Student: What is the target, and where is its site? The target sequence is: MHNVDPHKSTRPSFTASAIFALSLAATGPVSAAGEHGGGHDDNGGGHSFAFGSPADASEADRTITVTARDTMVFSPDAVSIGKGSTVRFVIENVGQLQHSFTLATPAQQREHEKEMQGMSMDRMAGHMDNDPNGIVVQPGETGSITWRFTEATKVQFACHIPGHYPAGMKGSIRVK

The starting minibinder is: MSLEEFFDEFVKNFQKMSDEEKEKALEKFKEDYLKNPNDKVIRRIFKILVAYLAQKPGFKGFKELFKLLEQ

In silico complex, binder last:
């Protein structure tokens, strides 16, 4: 990463916009260490998906921490895991917007996004809260979801908060 | 300062703007995007702004910009 020179010529072609952005760096840290109610509930819903099933965090073979940012990025945005592994994903939302983290195949993610676009805001909130393959993480909070991956396939994680998926807020899981 | 830190600071500053200031900023980024649609930094900021404003349906230029994002 190159250091940004305050010299005008080293910035991208939106320099006038960047100037007004420098005037306000006073966002205080807001850290709500809220316990996520039902944190990650592996209440054993009996649900199954072609790429696996929910699992308890105590069963995890591996823990992967993923940062969600208001820049519409998950970091990391690509991971590889072994077939048959149980993975605990820890999602740290370091932004001021709500973000979701939904596991599905790429086709299912596109279909889910279409469903969300057809819903009222109230129904979207209820739908996301009840999905066994995803979580919603509030600003400044951390949540987790544990999943057992049973097929050698590609899985995607994605945010379906309105506008976020079309902006590219997704990552890939290669199960080998 | 990394590019990701730059984008984080940009978003924080944008989030603090009034609605009028946000509309001006969005209009200016639309102009920058149309001038240089393949510039990766401009394109990234454009996607961020559209995603932020998707939850605020009153912004005049939002729908036009959102269509550009899908291209």
């Amino acid at each position: 990463m190159h250091n940004v020179d305050p010299h005008k010529s080293t910035r991208p072609s939106f320099t006038a916009s960047a100037i007004f952005a420098l005037s306000l760096a006073a966002t205080g840290p807001v850290s709500a260490a809220g316990e996520h109610g039902g944190g990650h509930d592996d209440n054993g819903g009996g649900h199954s998906f072609a790429f696996g099933s929910p699992a308890d965090a105590s069963e995890a073979d591996r823990t992967i921490t993923v940062t969600a940012r208001d820049t519409m990025v998950f970091s990391p945005d690509a991971v590889s895991i072994g077939k048959g592994s149980t993975v605990r994903f820890v999602i740290e939302n370091v932004g001021q917007l709500q973000h979701s983290f939904t596991l599905a195949t790429p086709a299912q993610q596109r279909e889910h996004e279409k469903e969300m676009q057809g819903m009222s805001m109230d129904r979207m909130a209820g739908h996301m809260d009840n999905d066994p393959n995803g979580i919603v993480v509030q600003p400044g909070e951390t949540g987790s979801i544990t999943w057992r991956f049973t097929e050698a396939t590609k899985v995607q994680f994605a945010c379906h908060i309105p506008g976020h998926y079309p902006a590219g807020m997704k990552g890939s899981i290669r199960v080998k | 300062m990394s590019l990701e830190e730059f984008f984080d600071e940009f978003v924080k500053n944008f989030q603090k703007m009034s609605d009028e200031e946000k509309e001006k900023a969005l209009e200016k980024f639309k102009e920058d995007y149309l001038k240089n649609p393949n510039d990766k930094v401009i394109r990234r900021i454009f996607k961020i702004l559209v995603a932020y404003l998707a939850q605020k349906p009153g912004f005049k230029g939002f729908k036009e910009l959102f269509k550009l994002l899908e291209q």

Tutor: It is a cupredoxin domain-containing protein from Halofilum ochraceum. The site centres on target Arg69 to Val73, Gln96 to Gln98, and Ile161 to Ala167. All structures and effects here come from prediction, and real binding may differ.

Student: Should I expect changing binder serine 2 to methionine, glutamine 15 to phenylalanine and isoleucine 48 to alanine to boost binding?

Tutor: No, expect a decline, with no reliable placement. Gln15 hydrogen-bonds to target Asp70, and Ile48 rests on target Thr71. Phenylalanine cannot make that bond and alanine has less reach, so either could be responsible.

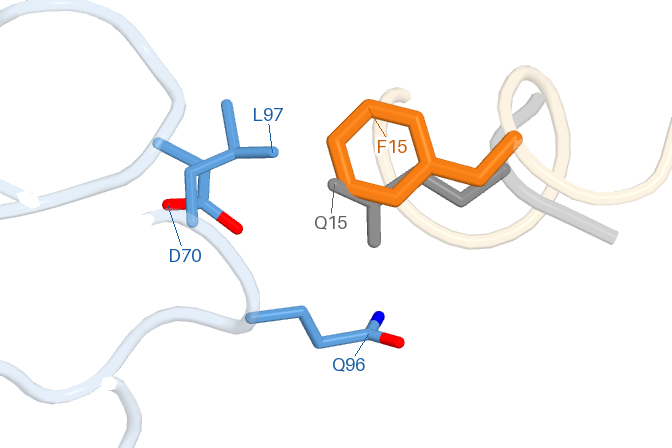
Glutamine 15 to phenylalanine near target Asp70, Gln96 and Leu97, with the old side chain gray, the new orange and the target blue. In every panel, a dashed line is a polar contact in that particular model; some don't hold up in repeat predictions, and the text doesn't count them.

Student: Does leucine 3 to valine sacrifice binding strength?

Tutor: No, predicted strength is preserved. Neither side chain holds a steady contact from this first-helix position. The starting sequence remains the working design.

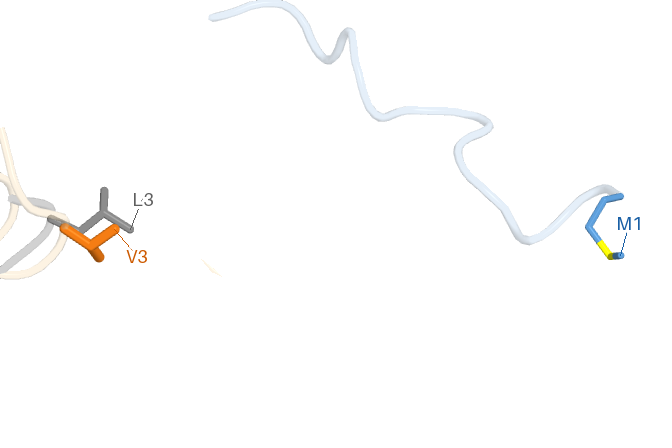
Leucine 3 to valine near target Met1.

Student: Is a candidate with lysine 16 to glutamate, isoleucine 42 to valine and alanine 54 to aspartate stronger, weaker or unchanged?

Tutor: Far weaker, as modelled, with no dependable pose. Lys16 lies against target Leu24 and Ala26, and Ala54 grazes target Pro162 and Gly163. Acids may suit these nonpolar surroundings poorly, though no change is tested alone.

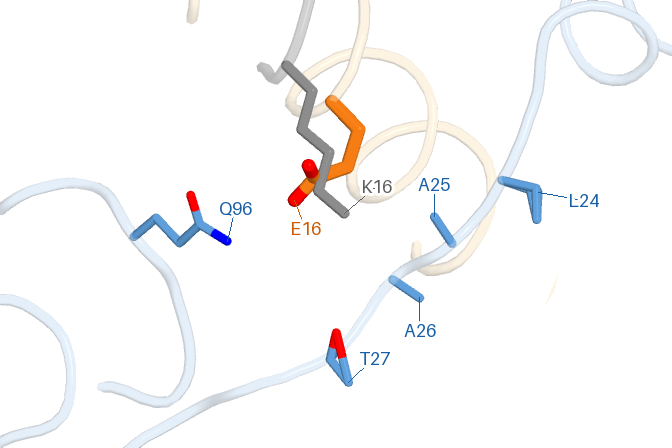
Lysine 16 to glutamate near target Leu24 and Ala26.

Student: Good or bad for binding: phenylalanine 29 to tryptophan?

Tutor: Good, by prediction, and this becomes the working design. The pose shifts, but neither second-helix ring steadily touches the target, so contacts leave the gain unexplained.

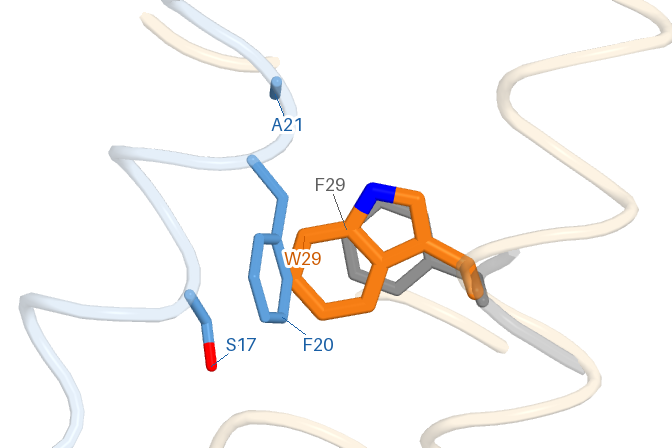
Phenylalanine 29 to tryptophan near target Ser17, Phe20 and Ala21.

Student: Do valine 11 to isoleucine, lysine 16 to leucine and glutamate 21 to aspartate together favour binding?

Tutor: They disfavour predicted binding. Binder position 11 trades target Thr71 for Asp70, perhaps a poorer partner for a greasy side chain. The other two have no steady contacts before or after, but cannot be cleared.

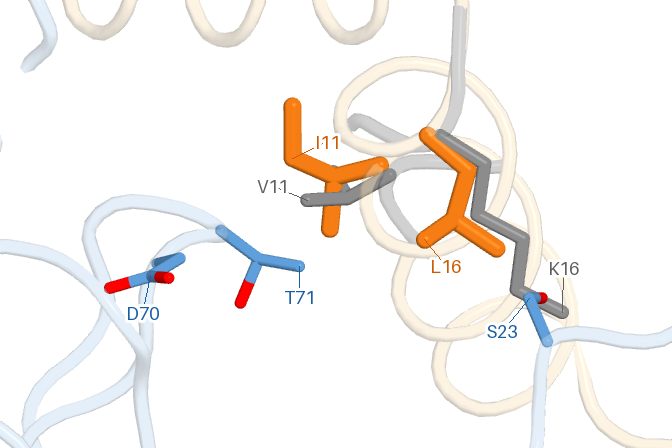
Valine 11 to isoleucine and lysine 16 to leucine, with target Ser23, Asp70 and Thr71.

Student: Should I expect a boost from alanine 25 to valine?

Tutor: No, expect about the same binding. The pose moves, but neither residue engages the target from the second helix. We keep alanine.

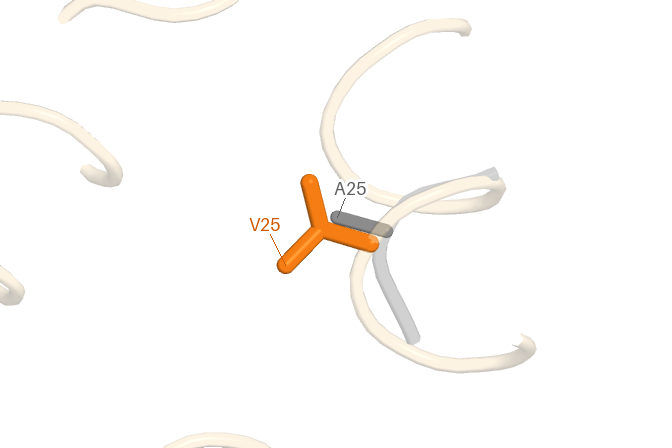
Alanine 25 to valine, with no target residue close enough to draw.

Student: Does leucine 69 to isoleucine cost binding strength?

Tutor: No, predicted strength improves, and it joins the working design. Leucine has no lasting contact in the fourth helix, whereas isoleucine packs against target Pro166 and Ala167. Binder Glu70 also reaches that proline as the pose shifts. Branching nearer the backbone may fit this nonpolar patch better.

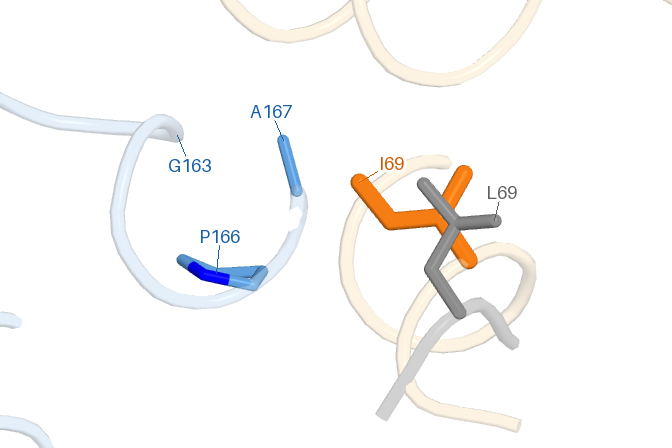
Leucine 69 to isoleucine near target Gly163, Pro166 and Ala167.

Student: Sort lysine 16 to leucine, glutamate 21 to alanine and tyrosine 52 to phenylalanine, together: stronger, weaker or unchanged?

Tutor: A weaker binder is predicted. Binder position 52 keeps target Leu97 and now meets Asp70, without a hydroxyl to offer that acid. This might hurt, but Leu16, though lacking steady contacts, also appears in an earlier weaker candidate.

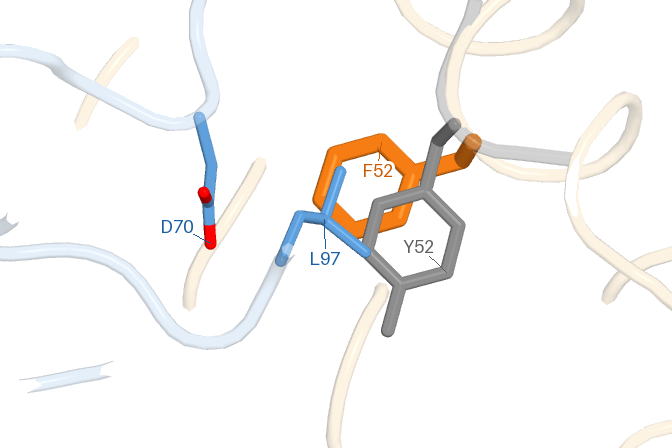
Tyrosine 52 to phenylalanine near target Asp70 and Leu97.

Student: Is aspartate 8 to glutamate good or bad?

Tutor: Neither, in the prediction, so aspartate stays. Both acids form a salt bridge with target Arg69. The longer glutamate adds packing and a hydrogen bond to target Thr71, without a net gain.

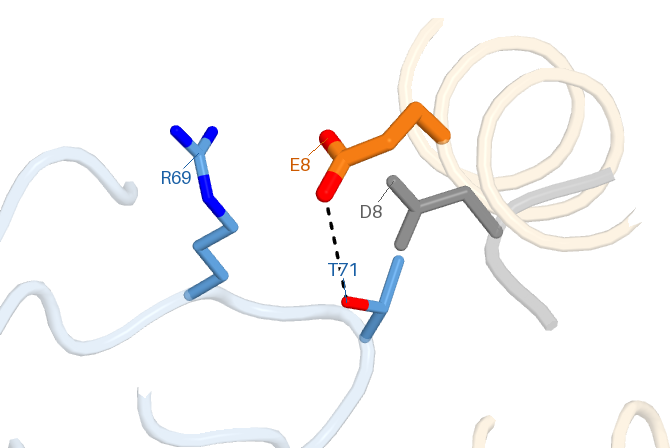
Aspartate 8 to glutamate near target Arg69 and Thr71.

Student: Comment on combining aspartate 8 to glutamate, lysine 12 to glutamate and phenylalanine 66 to isoleucine.

Tutor: That favours predicted binding, and all three enter the working design. Glu8 keeps the salt bridge, and position 12 has no steady contact either way. Ile66 retains target Gly163 and Pro166 but gives up Gln117 and Pro162. Since Glu8 alone is neutral, the other changes probably matter, perhaps through a better fit of the smaller Ile66.

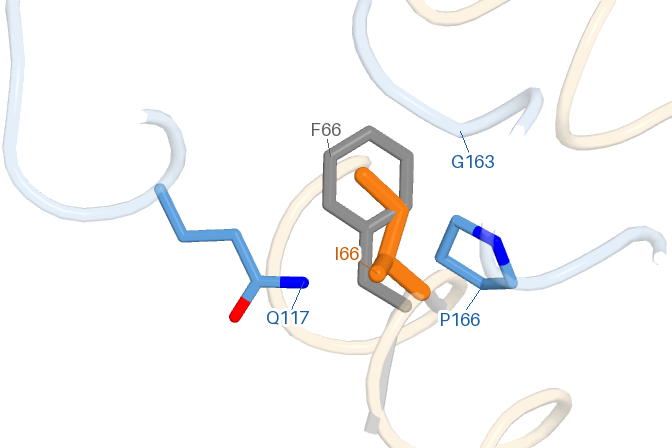
Phenylalanine 66 to isoleucine near target Gln117, Gly163 and Pro166.

Student: Should I expect glutamine 55 to arginine to strengthen binding?

Tutor: No, expect a steep decline, with no trustworthy placement. This loop glutamine leans on target Ile161, and a long, charged side chain is plausibly unwelcome against that hydrophobic surface.

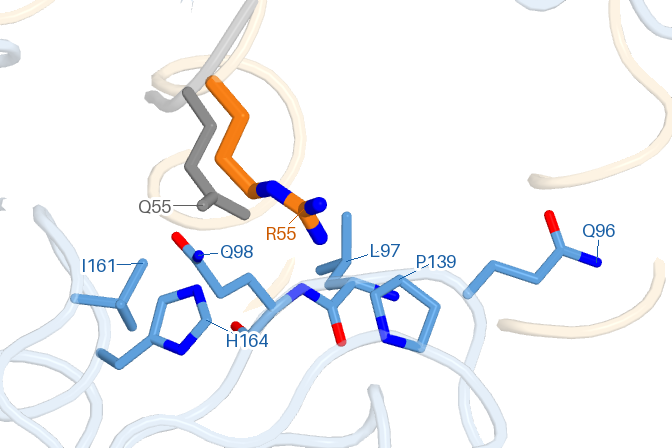
Glutamine 55 to arginine near target Leu97, Ile161 and His164.

Student: Does glutamate 70 to glutamine sacrifice strength?

Tutor: No, modelled strength holds, and glutamate stays. Glutamine still packs on target Pro166. It removes the like charge near target Glu113 but loses the hydrogen bond to target Gln117, and those effects may cancel.

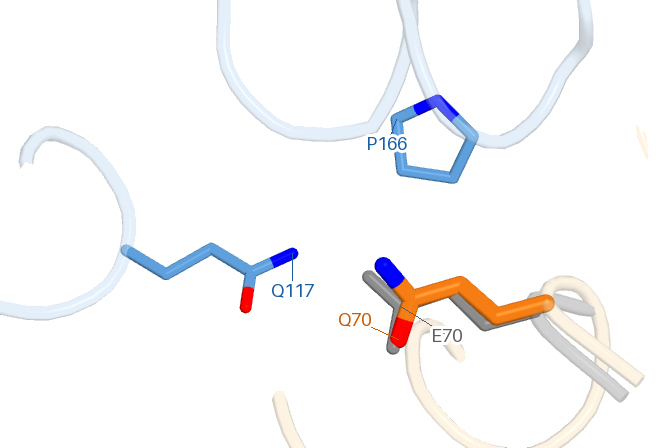
Glutamate 70 to glutamine near target Gln117 and Pro166.

Student: Stronger, weaker or unchanged: methionine 17 to valine, arginine 44 to leucine and lysine 56 to phenylalanine?

Tutor: Much weaker by prediction, and the pose becomes uncertain. Arg44 hydrogen-bonds to the backbone of target Thr71, which leucine's side chain cannot do. That is the likeliest cause, since Met17 only brushes target Ile19 and Lys56 has no steady partner.

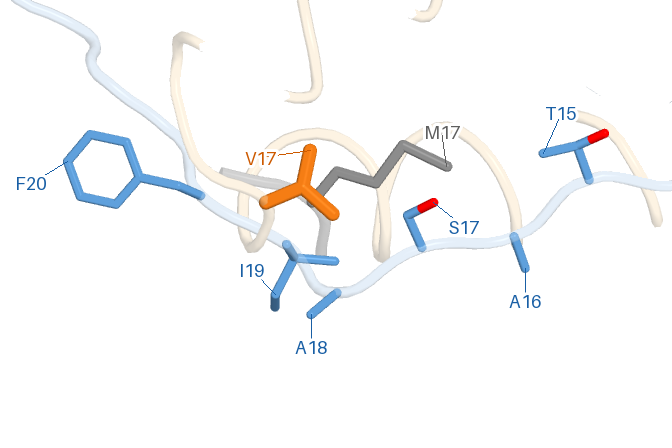
Methionine 17 to valine near target Thr15, Ile19 and Phe20.

Student: Good or bad: glutamine 15 to glutamate, aspartate 19 to glutamine and isoleucine 42 to valine?

Tutor: Very bad for predicted binding. Glu15 hydrogen-bonds to target Gln96, but replaces the bond to target Asp70 with a like charge, suggesting repulsion. The others make no steady contact, although Val42 also features in an earlier, much weaker candidate.

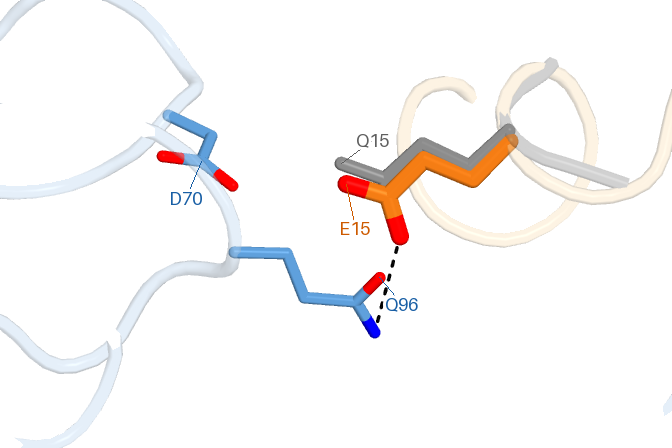
Glutamine 15 to glutamate near target Asp70 and Gln96.

Student: Does alanine 51 to glycine favour or disfavour binding?

Tutor: It strongly disfavours computed binding. Alanine nestles against target Met72, Gly163 and His164, with a backbone hydrogen bond to the histidine. Glycine loses the bond and only skims them, while binder Ile69 leaves target Ala167. The methyl group probably fills a snug space and steadies the third helix.

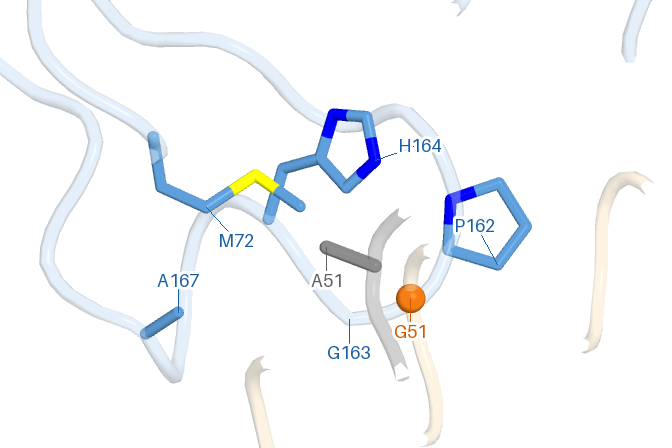
Alanine 51 to glycine near target Met72, Gly163 and His164.

Student: Should I expect a boost from methionine 17 to histidine, glutamine 55 to tryptophan and lysine 56 to asparagine?

Tutor: No, expect a decline. His17 gains target Phe14 and Thr15, and Trp55 adds target Met121 and Pro162 to Ile161. However, the pose shifts and binder Gln15 loses its bond to target Asp70, which may outweigh the added packing.

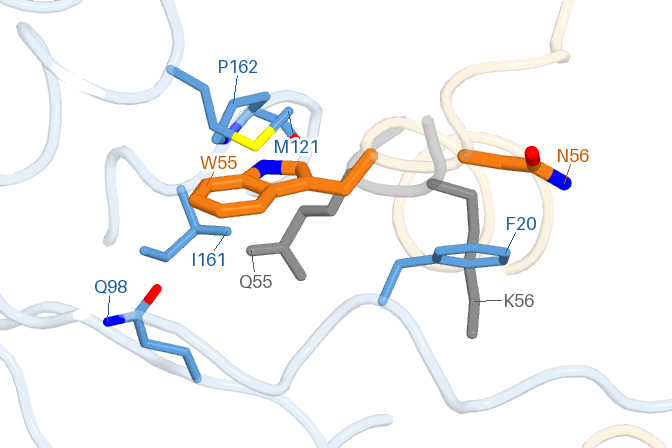
Glutamine 55 to tryptophan and lysine 56 to asparagine, with target Met121, Ile161 and Pro162.

Student: Which design is best overall?

Tutor: The one carrying Glu8, Glu12, Trp29, Ile66 and Ile69, predicted to bind far better than the start: MSLEEFFEEFVENFQKMSDEEKEKALEKWKEDYLKNPNDKVIRRIFKILVAYLAQKPGFKGFKELIKLIEQ

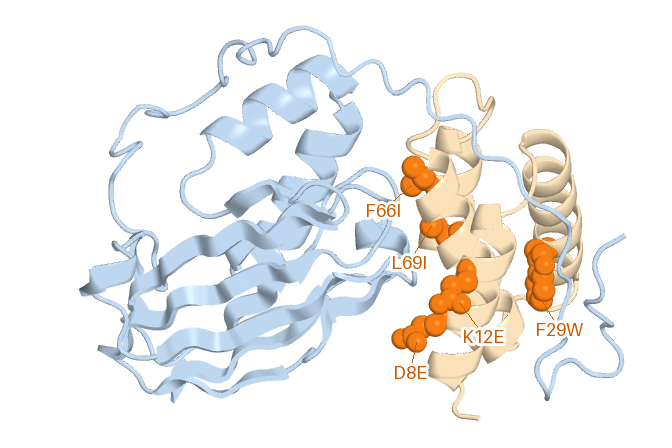
The final complex, with the target pale blue, the binder pale orange and changed side chains as orange spheres.

Student: So what does this target want from a binder?

Tutor: Around target Arg69 to Thr71, the predictions favour polar partners: either acid at binder position 8, neutral Gln15 for Asp70, and Arg44 for the Thr71 backbone. Binder Val11 and Ile48 pack alongside, with Tyr52 on target Leu97. Along target Ile161 to Ala167, they favour close fits: Ala51, uncharged Gln55, and isoleucines at 66 and 69. Trp29 helps for unclear reasons.

Avoid glycine at binder position 51 and arginine at 55. Evidence from combined changes also warns against an acid facing target Asp70 and against giving up the hydrogen bonds of binder Gln15 and Arg44. Extra contacts alone do not ensure better predicted binding.